# Edits to a minibinder against a mycobacterial SCP domain

The starting design is an 88-residue minibinder that sets a helix and the edge of a sheet against its target, an SCP domain-containing protein from Mycobacteriaceae. Every structure and outcome here reflects a computed view of the interface, and none comes from the laboratory.

Target sequence: MTAGLLFGAPATALADPDQTLVDLVNEQRAKNGCGPVTPNPQLLTAAQRHADDYASLKTTDHAGSDSSTIASRVRDTGYKAGLAGEIMGGFGLNTDFPTRPDLINGWLNSPGHKKTMLDCRYTEIGMATAEATLQGDQYPTTFAVGVFAKPLNLPPGQ

Starting design: LIKKFDLEEVLEEVREGLRRGEDYFMVPSRIEFEDPKVSVLIRRAVALAVIKEVEKEEGVREASVVLLFGGDNPAAVDLAIYVKRKPS

This is the structural model for those sequences.
Amino acid sequence: MTAGLLFGAPATALADPDQTLVDLVNEQRAKNGCGPVTPNPQLLTAAQRHADDYASLKTTDHAGSDSSTIASRVRDTGYKAGLAGEIMGGFGLNTDFPTRPDLINGWLNSPGHKKTMLDCRYTEIGMATAEATLQGDQYPTTFAVGVFAKPLNLPPGQ
Amino acid sequence: LIKKFDLEEVLEEVREGLRRGEDYFMVPSRIEFEDPKVSVLIRRAVALAVIKEVEKEEGVREASVVLLFGGDNPAAVDLAIYVKRKPS
Repeated sequence: MTAGLLFGAPATALADPDQTLVDLVNEQRAKNGCGPVTPNPQLLTAAQRHADDYASLKTTDHAGSDSSTIASRVRDTGYKAGLAGEIMGGFGLNTDFPTRPDLINGWLNSPGHKKTMLDCRYTEIGMATAEATLQGDQYPTTFAVGVFAKPLNLPPGQ
Repeated sequence: LIKKFDLEEVLEEVREGLRRGEDYFMVPSRIEFEDPKVSVLIRRAVALAVIKEVEKEEGVREASVVLLFGGDNPAAVDLAIYVKRKPS
């Protein structure tokens, strides 16, 4: 039996970051000469919100089903962004084939996604996944949303 | 409704790539919808159909695909197709 780890989880935590995807993103950023993006719980909240929206299977873009935008989802967490970007994908698609490295490679081969993922100005990330298992599926479809940001860095007294 | 569904062209690109020793295929814009707001559900079903056909190709043991969202052509299904080959 696994020993109890229950006291270590925050009461308000909804999900853990997808650390595998974060590590893979940072591997690619390092190859591009960028600093790493550090997981941030507010950005994770924004990312998870949109990943859950995607797992509802009704949206197709950055605009949320509630008319939210990348910026509004980040702002709603209280995160003060000077710059923000978002990348999204779906994998698994009723297979058990491991596809996290494949998703990263897909983003690298899509010019808009690559530009966001490898933008060295970002310093923080929220990387979330959500699953949908449709009737008749043997395996879930996994949707991933990565929210990248640079904190707003105002001089003192502004 | 589907505006363009060039599955045989996708499969021919896969076959040619397999002959060159490739196991990754970025397939933009071979599959497009009339409505760019087609749901994730339908996009998934199209991707599954492509994967099932790729898995029928000679020497292919297993295939996978990712859907890329928020790309330059929202009416398109841009597929990153990956193939695992059968053992020699």

The binder's second helix rests V40 against target Y54, L57 and T60, while its R44 forms a salt bridge with target D137. On the second strand and following loop, binder L67 and F69 pair backbones with target G90 and M88. Elsewhere on the sheet, binder E62, S64, Y82 and K84 gather around target F97.

Each trial edits the template, the best design so far, and is compared with it. Edits always name binder residues.

## Trial 1: E62I

E62I leaves predicted affinity about unchanged. The glutamate on the second strand lies against target F97, close to the like charge of target D96. Isoleucine removes that charge but only grazes target N94, so relief from repulsion may be offset by lost packing. The starting design remains the template.

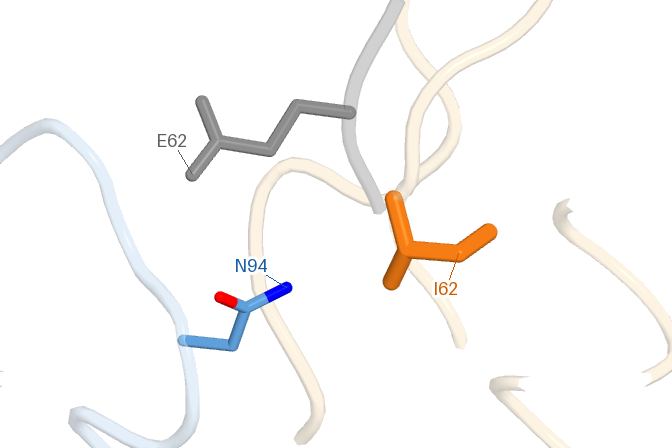
E62I near target N94, with the old binder superposed on the new pose, the old side chain gray, the new one orange and target residues blue. Here and below, any dashes link polar atoms that lie close in one sampled model; the discussion ignores those that don't recur across predictions.

## Trial 2: Y24L + M26R

Y24L + M26R greatly decreases the binder's predicted affinity. Both original first-strand residues lean on target N109, and the tyrosine also hydrogen-bonds to it. The variant cannot be placed reliably, so its contacts are unknown. Losing support on this target helix is a plausible cause, though neither edit can be singled out.

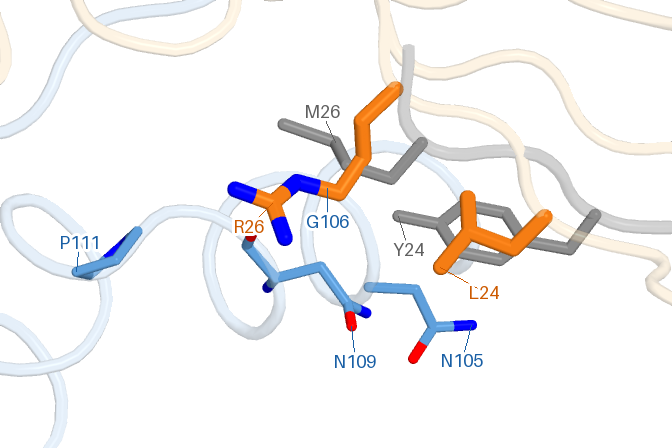
Y24L + M26R with target N105, G106, N109 and P111.

## Trial 3: P36N

With P36N, the design is predicted to rank alongside the template. The loop proline only brushes target T60, whereas asparagine makes a backbone hydrogen bond there and bonds to target D61. Such bonds may do little more than replace bonds to water, and the edit is not kept.

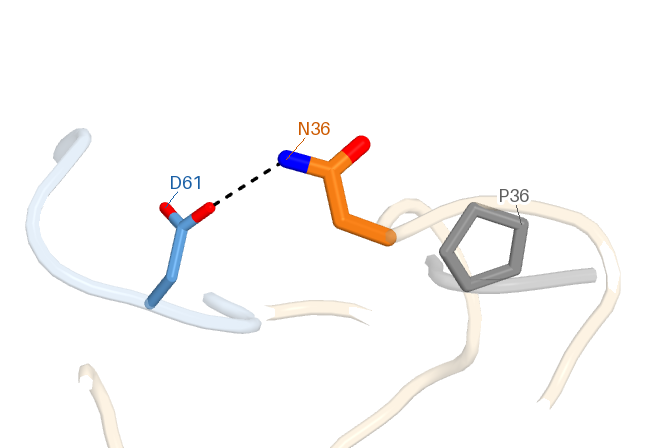
P36N beside target D61.

## Trial 4: L48V + L68Y

L48V + L68Y lowers modelled affinity. On the second helix, the shorter valine largely withdraws from target L93. On the second strand, tyrosine keeps leucine's contact with target G106, reaches target W107 and hydrogen-bonds to the backbone of target L103. The lost helix packing, or the cost of burying a larger, more polar group, may outweigh these gains.

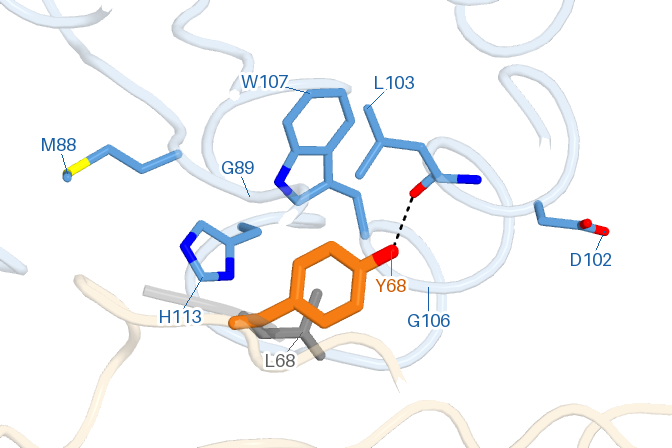
L68Y among target residues including L103, G106 and W107.

## Trial 5: K37V + E62D

K37V + E62D decreases the affinity expected for the target. The loop lysine scarcely meets target T60, while valine settles against target L57; binder L41, however, loses its own contact with that leucine. Aspartate keeps the negative charge at binder position 62 while giving up most contact with target F97, which may be a poor exchange.

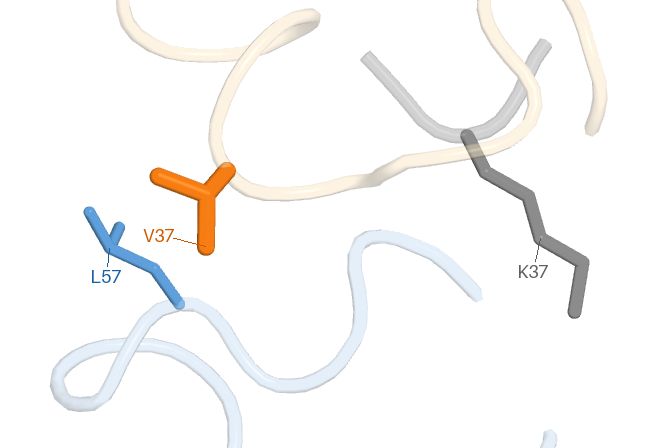
K37V beside target L57, with the old binder superposed on the new pose.

## Trial 6: R44Q + L68Y

With R44Q + L68Y, the prediction places the design below the template. Glutamine loses the helix arginine's salt bridge to target D137, its hydrogen bond to target T141 and its close fit against target L93 and L134. The tyrosine again reaches target L103 and W107. Losing the charge probably matters, but L68Y also appears in trial 4 and may carry its own cost.

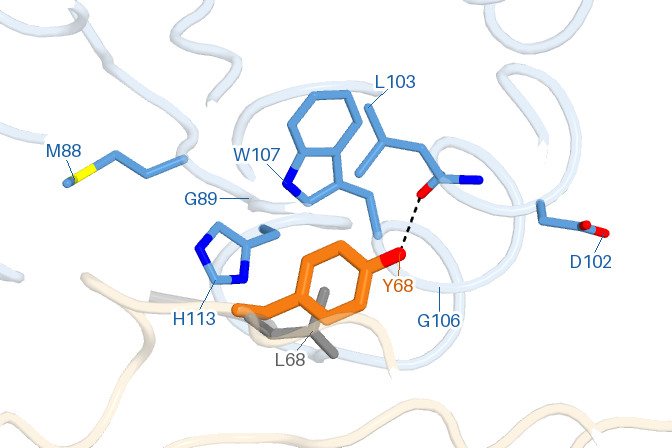
L68Y with target residues including G89, L103, G106 and W107.

## Trial 7: A47Y + V66S

A47Y + V66S reduces computed affinity. Binder position 47 only skims target L93, whether it holds alanine or tyrosine. The second-strand valine fits against target D102 and L103, which the smaller, polar serine hardly reaches. Lost nonpolar packing is therefore the likelier explanation, although the edits are not tested apart.

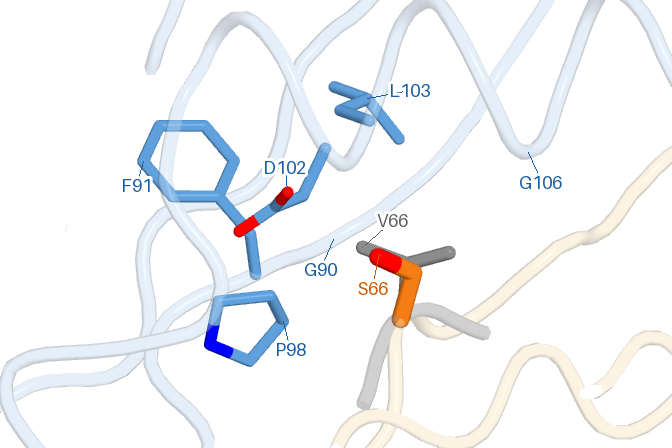
V66S with target residues including G90, P98, D102 and L103.

## Trial 8: K37E + L67A

K37E + L67A sharply decreases predicted affinity. In the template, binder K37 is peripheral, whereas binder L67 pairs with the backbone of target G90 and lies against target L93. No dependable pose emerges for the variant. Alanine could still form the backbone bond, so the leucine side chain may be what steadies the pairing, though the charge reversal could also contribute.

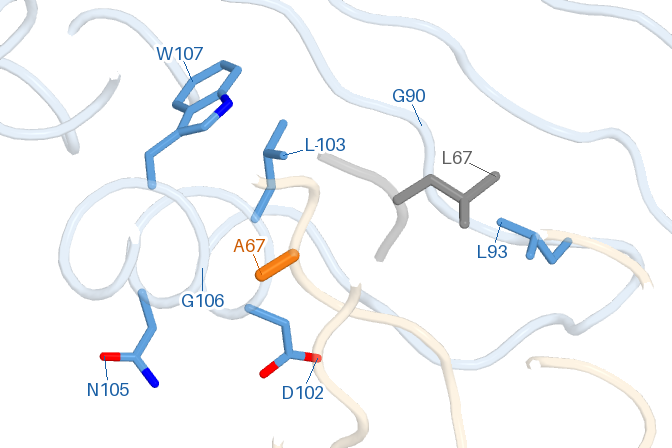
L67A, with the variant superposed on the earlier pose, near target G90, L93 and L103.

## Trial 9: E62K + S64G

With E62K + S64G, the design is expected to rank above the template. Lysine preserves the contact with target F97, hydrogen-bonds to target T95 and turns the repulsion from target D96 into a salt bridge. Glycine loosens the contact that serine made with target F97. A long, positive side chain plausibly suits this acidic loop better than isoleucine or aspartate, though the glycine's share is unknown. Both edits enter the template.

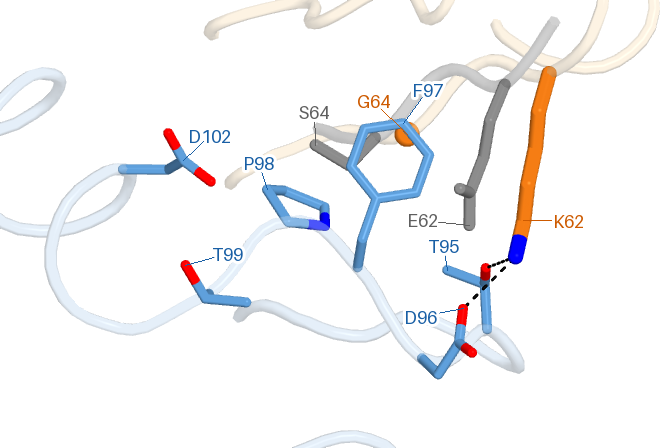
E62K + S64G with target residues including T95, D96, F97 and P98.

## Trial 10: V38I + F69V

V38I + F69V raises predicted affinity. Binder position 38 stays in glancing contact with target T60. In the loop after the second strand, valine gives up phenylalanine's contacts with target G89 and F143, but still meets target Y54 and M88 and keeps the backbone bonds to target M88 and H113. Binder L68 now reaches target W107, so a smaller neighbour may let the strand seat better. Both edits are carried forward.

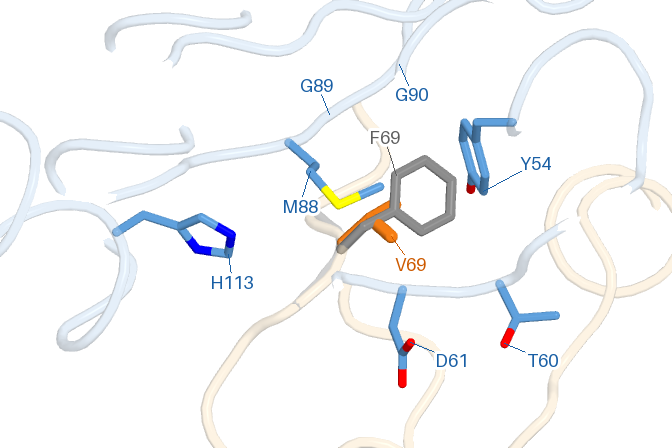
F69V among target residues including Y54, M88, G89 and H113.

## Trial 11: D72S + P74T

D72S + P74T decreases modelled affinity. The original loop residues lightly touch target P111, G112 and D61; afterwards only serine's faint contact with target G112 remains. Binder V40 also loses contact with target Y54 and F143. The local contacts explain little, but removing proline may loosen the loop.

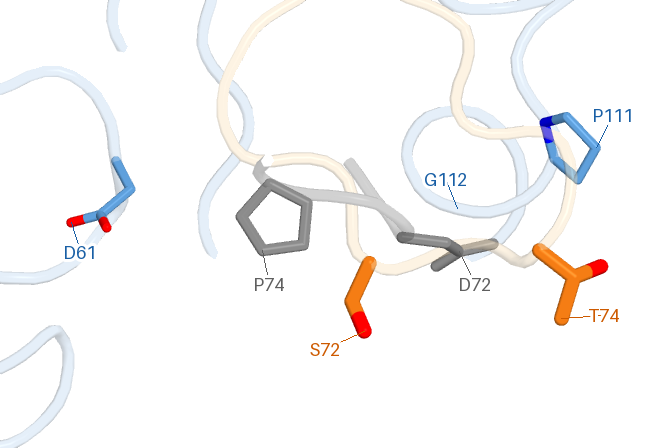
D72S + P74T near target D61, P111 and G112.

## Trial 12: I38V + Y82L

With I38V + Y82L, the design falls below the template in predicted binding. The restored valine has no persistent target contact. On the third strand, leucine still lies against target F97, P98 and D102, but cannot make tyrosine's hydrogen bonds to target N105 and the backbone of target D102 and G106. Their loss is a likely cause, although the reversion may contribute.

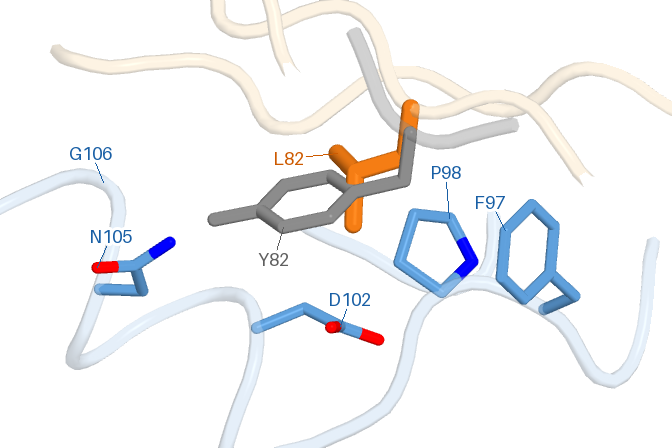
Y82L with target F97, P98, D102, N105 and G106.

## Trial 13: K37N

K37N keeps computed affinity about the same. Lysine and asparagine alike only graze target T60, which suggests that this loop position has little need of a positive charge. The template is unchanged.

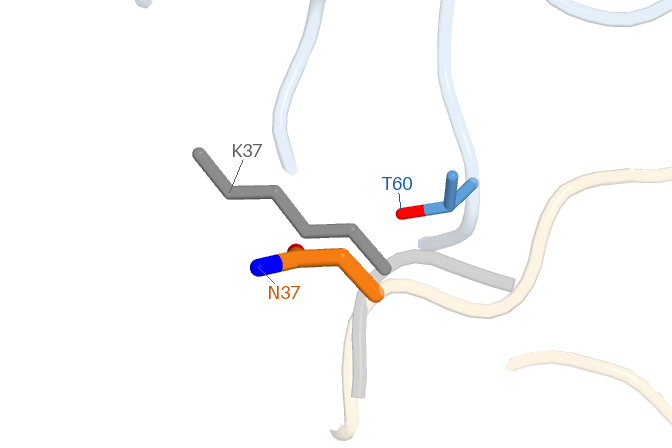
K37N beside target T60.

## Trial 14: S39P

S39P increases the binder's predicted affinity. Serine brushes target T60, while proline lies lightly along target L57 through T60. Farther away, binder Y24 gains contact with target F97 and a hydrogen bond to target D102, although binder K62 loses its salt bridge. Proline restricts the backbone just before the second helix and may hold it in a favorable shape. The edit joins the template.

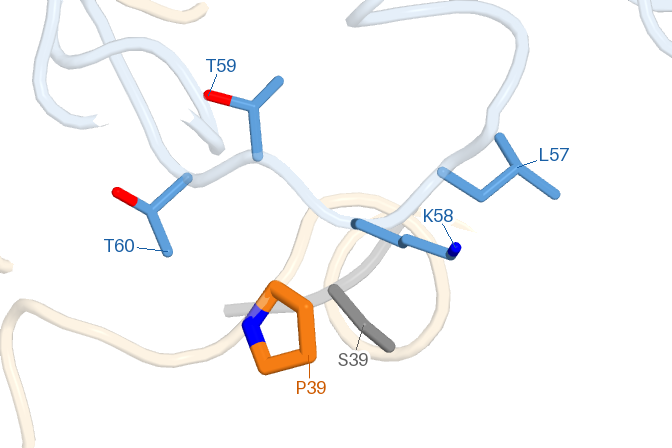
S39P alongside target L57, K58, T59 and T60.

## Trial 15: Y82W

With Y82W, the design is predicted to rank below the template. Tryptophan keeps tyrosine's packing partners and bonds to target D102, but loses the hydrogen bond to target N105. Binder Y24 also parts from target F97 and D102, suggesting that the larger ring disturbs its neighbour.

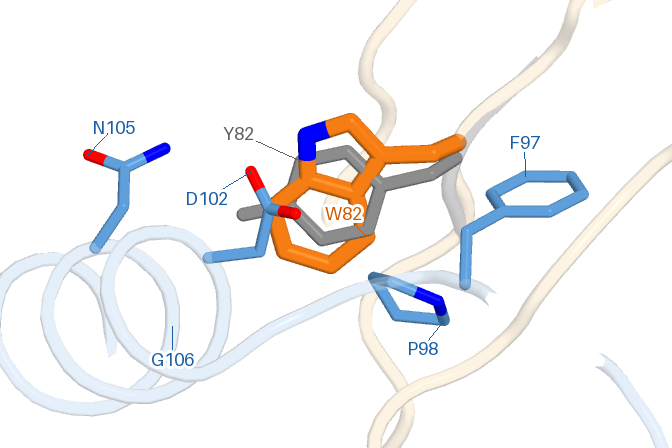
Y82W with target F97, P98, D102, N105 and G106.

## Trial 16: L41A + R44K

L41A + R44K leaves expected affinity about level. Alanine gives up leucine's contact with target L57, while lysine reproduces arginine's salt bridge to target D137 and its fit against target L93 and L134. Set beside the glutamine variant, this suggests that either long, positive side chain serves on this helix. The edits are not adopted.

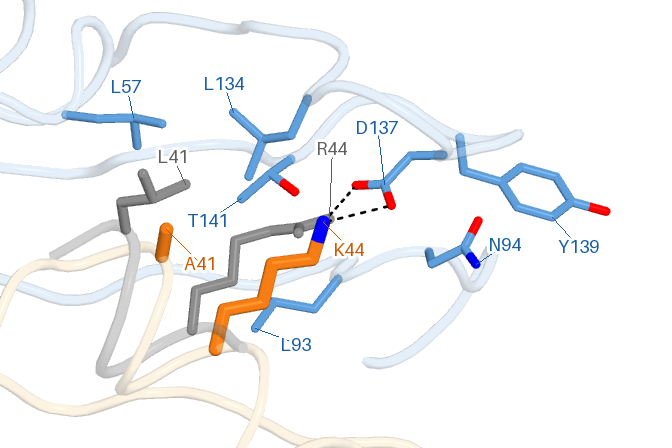
L41A + R44K with target residues including L57, L93, L134 and D137.

## The final design

The best design, from trial 14, carries V38I + S39P + E62K + S64G + F69V. It is predicted to bind far better than the start, and its interface is modelled with confidence.

Final sequence: LIKKFDLEEVLEEVREGLRRGEDYFMVPSRIEFEDPKIPVLIRRAVALAVIKEVEKEEGVRKAGVVLLVGGDNPAAVDLAIYVKRKPS

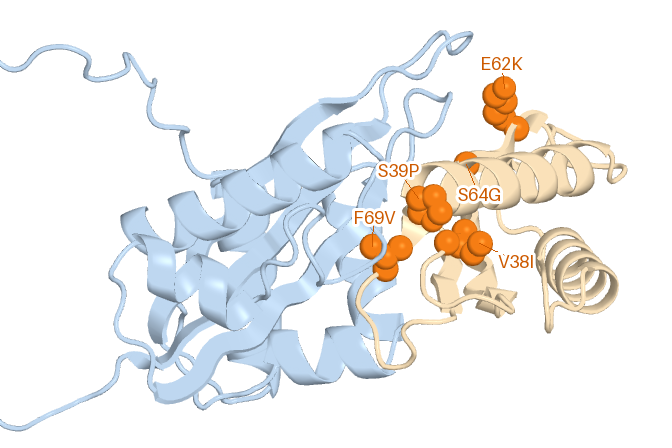
The final complex, with the target pale blue, the binder pale orange and side chains that differ from the start as orange spheres.

## What the target wants from a binder

The predictions favor a binder strand paired with target G90 and lined with moderately sized nonpolar side chains: binder V66, L67, L68 and V69. Beside it, they favor proline at binder position 39, V40 against target Y54 and L57, and a long, positive residue at binder position 44 facing target D137. Across the sheet, binder Y24 and Y82 combine packing around target F97 with hydrogen bonds to the adjoining target helix. Lysine at binder position 62 is favored together with glycine at 64, though its salt bridge does not persist.

The predictions disfavor tryptophan at binder position 82. Less certainly, because the evidence comes from paired edits, they argue against shrinking binder L48, V66 or L67, neutralizing R44, placing tyrosine at 68 or leucine at 82, and replacing P74 or the Y24 and M26 pair. Added contacts alone do not assure better predicted binding; the improved designs appear to owe more to fit, charge and backbone shape.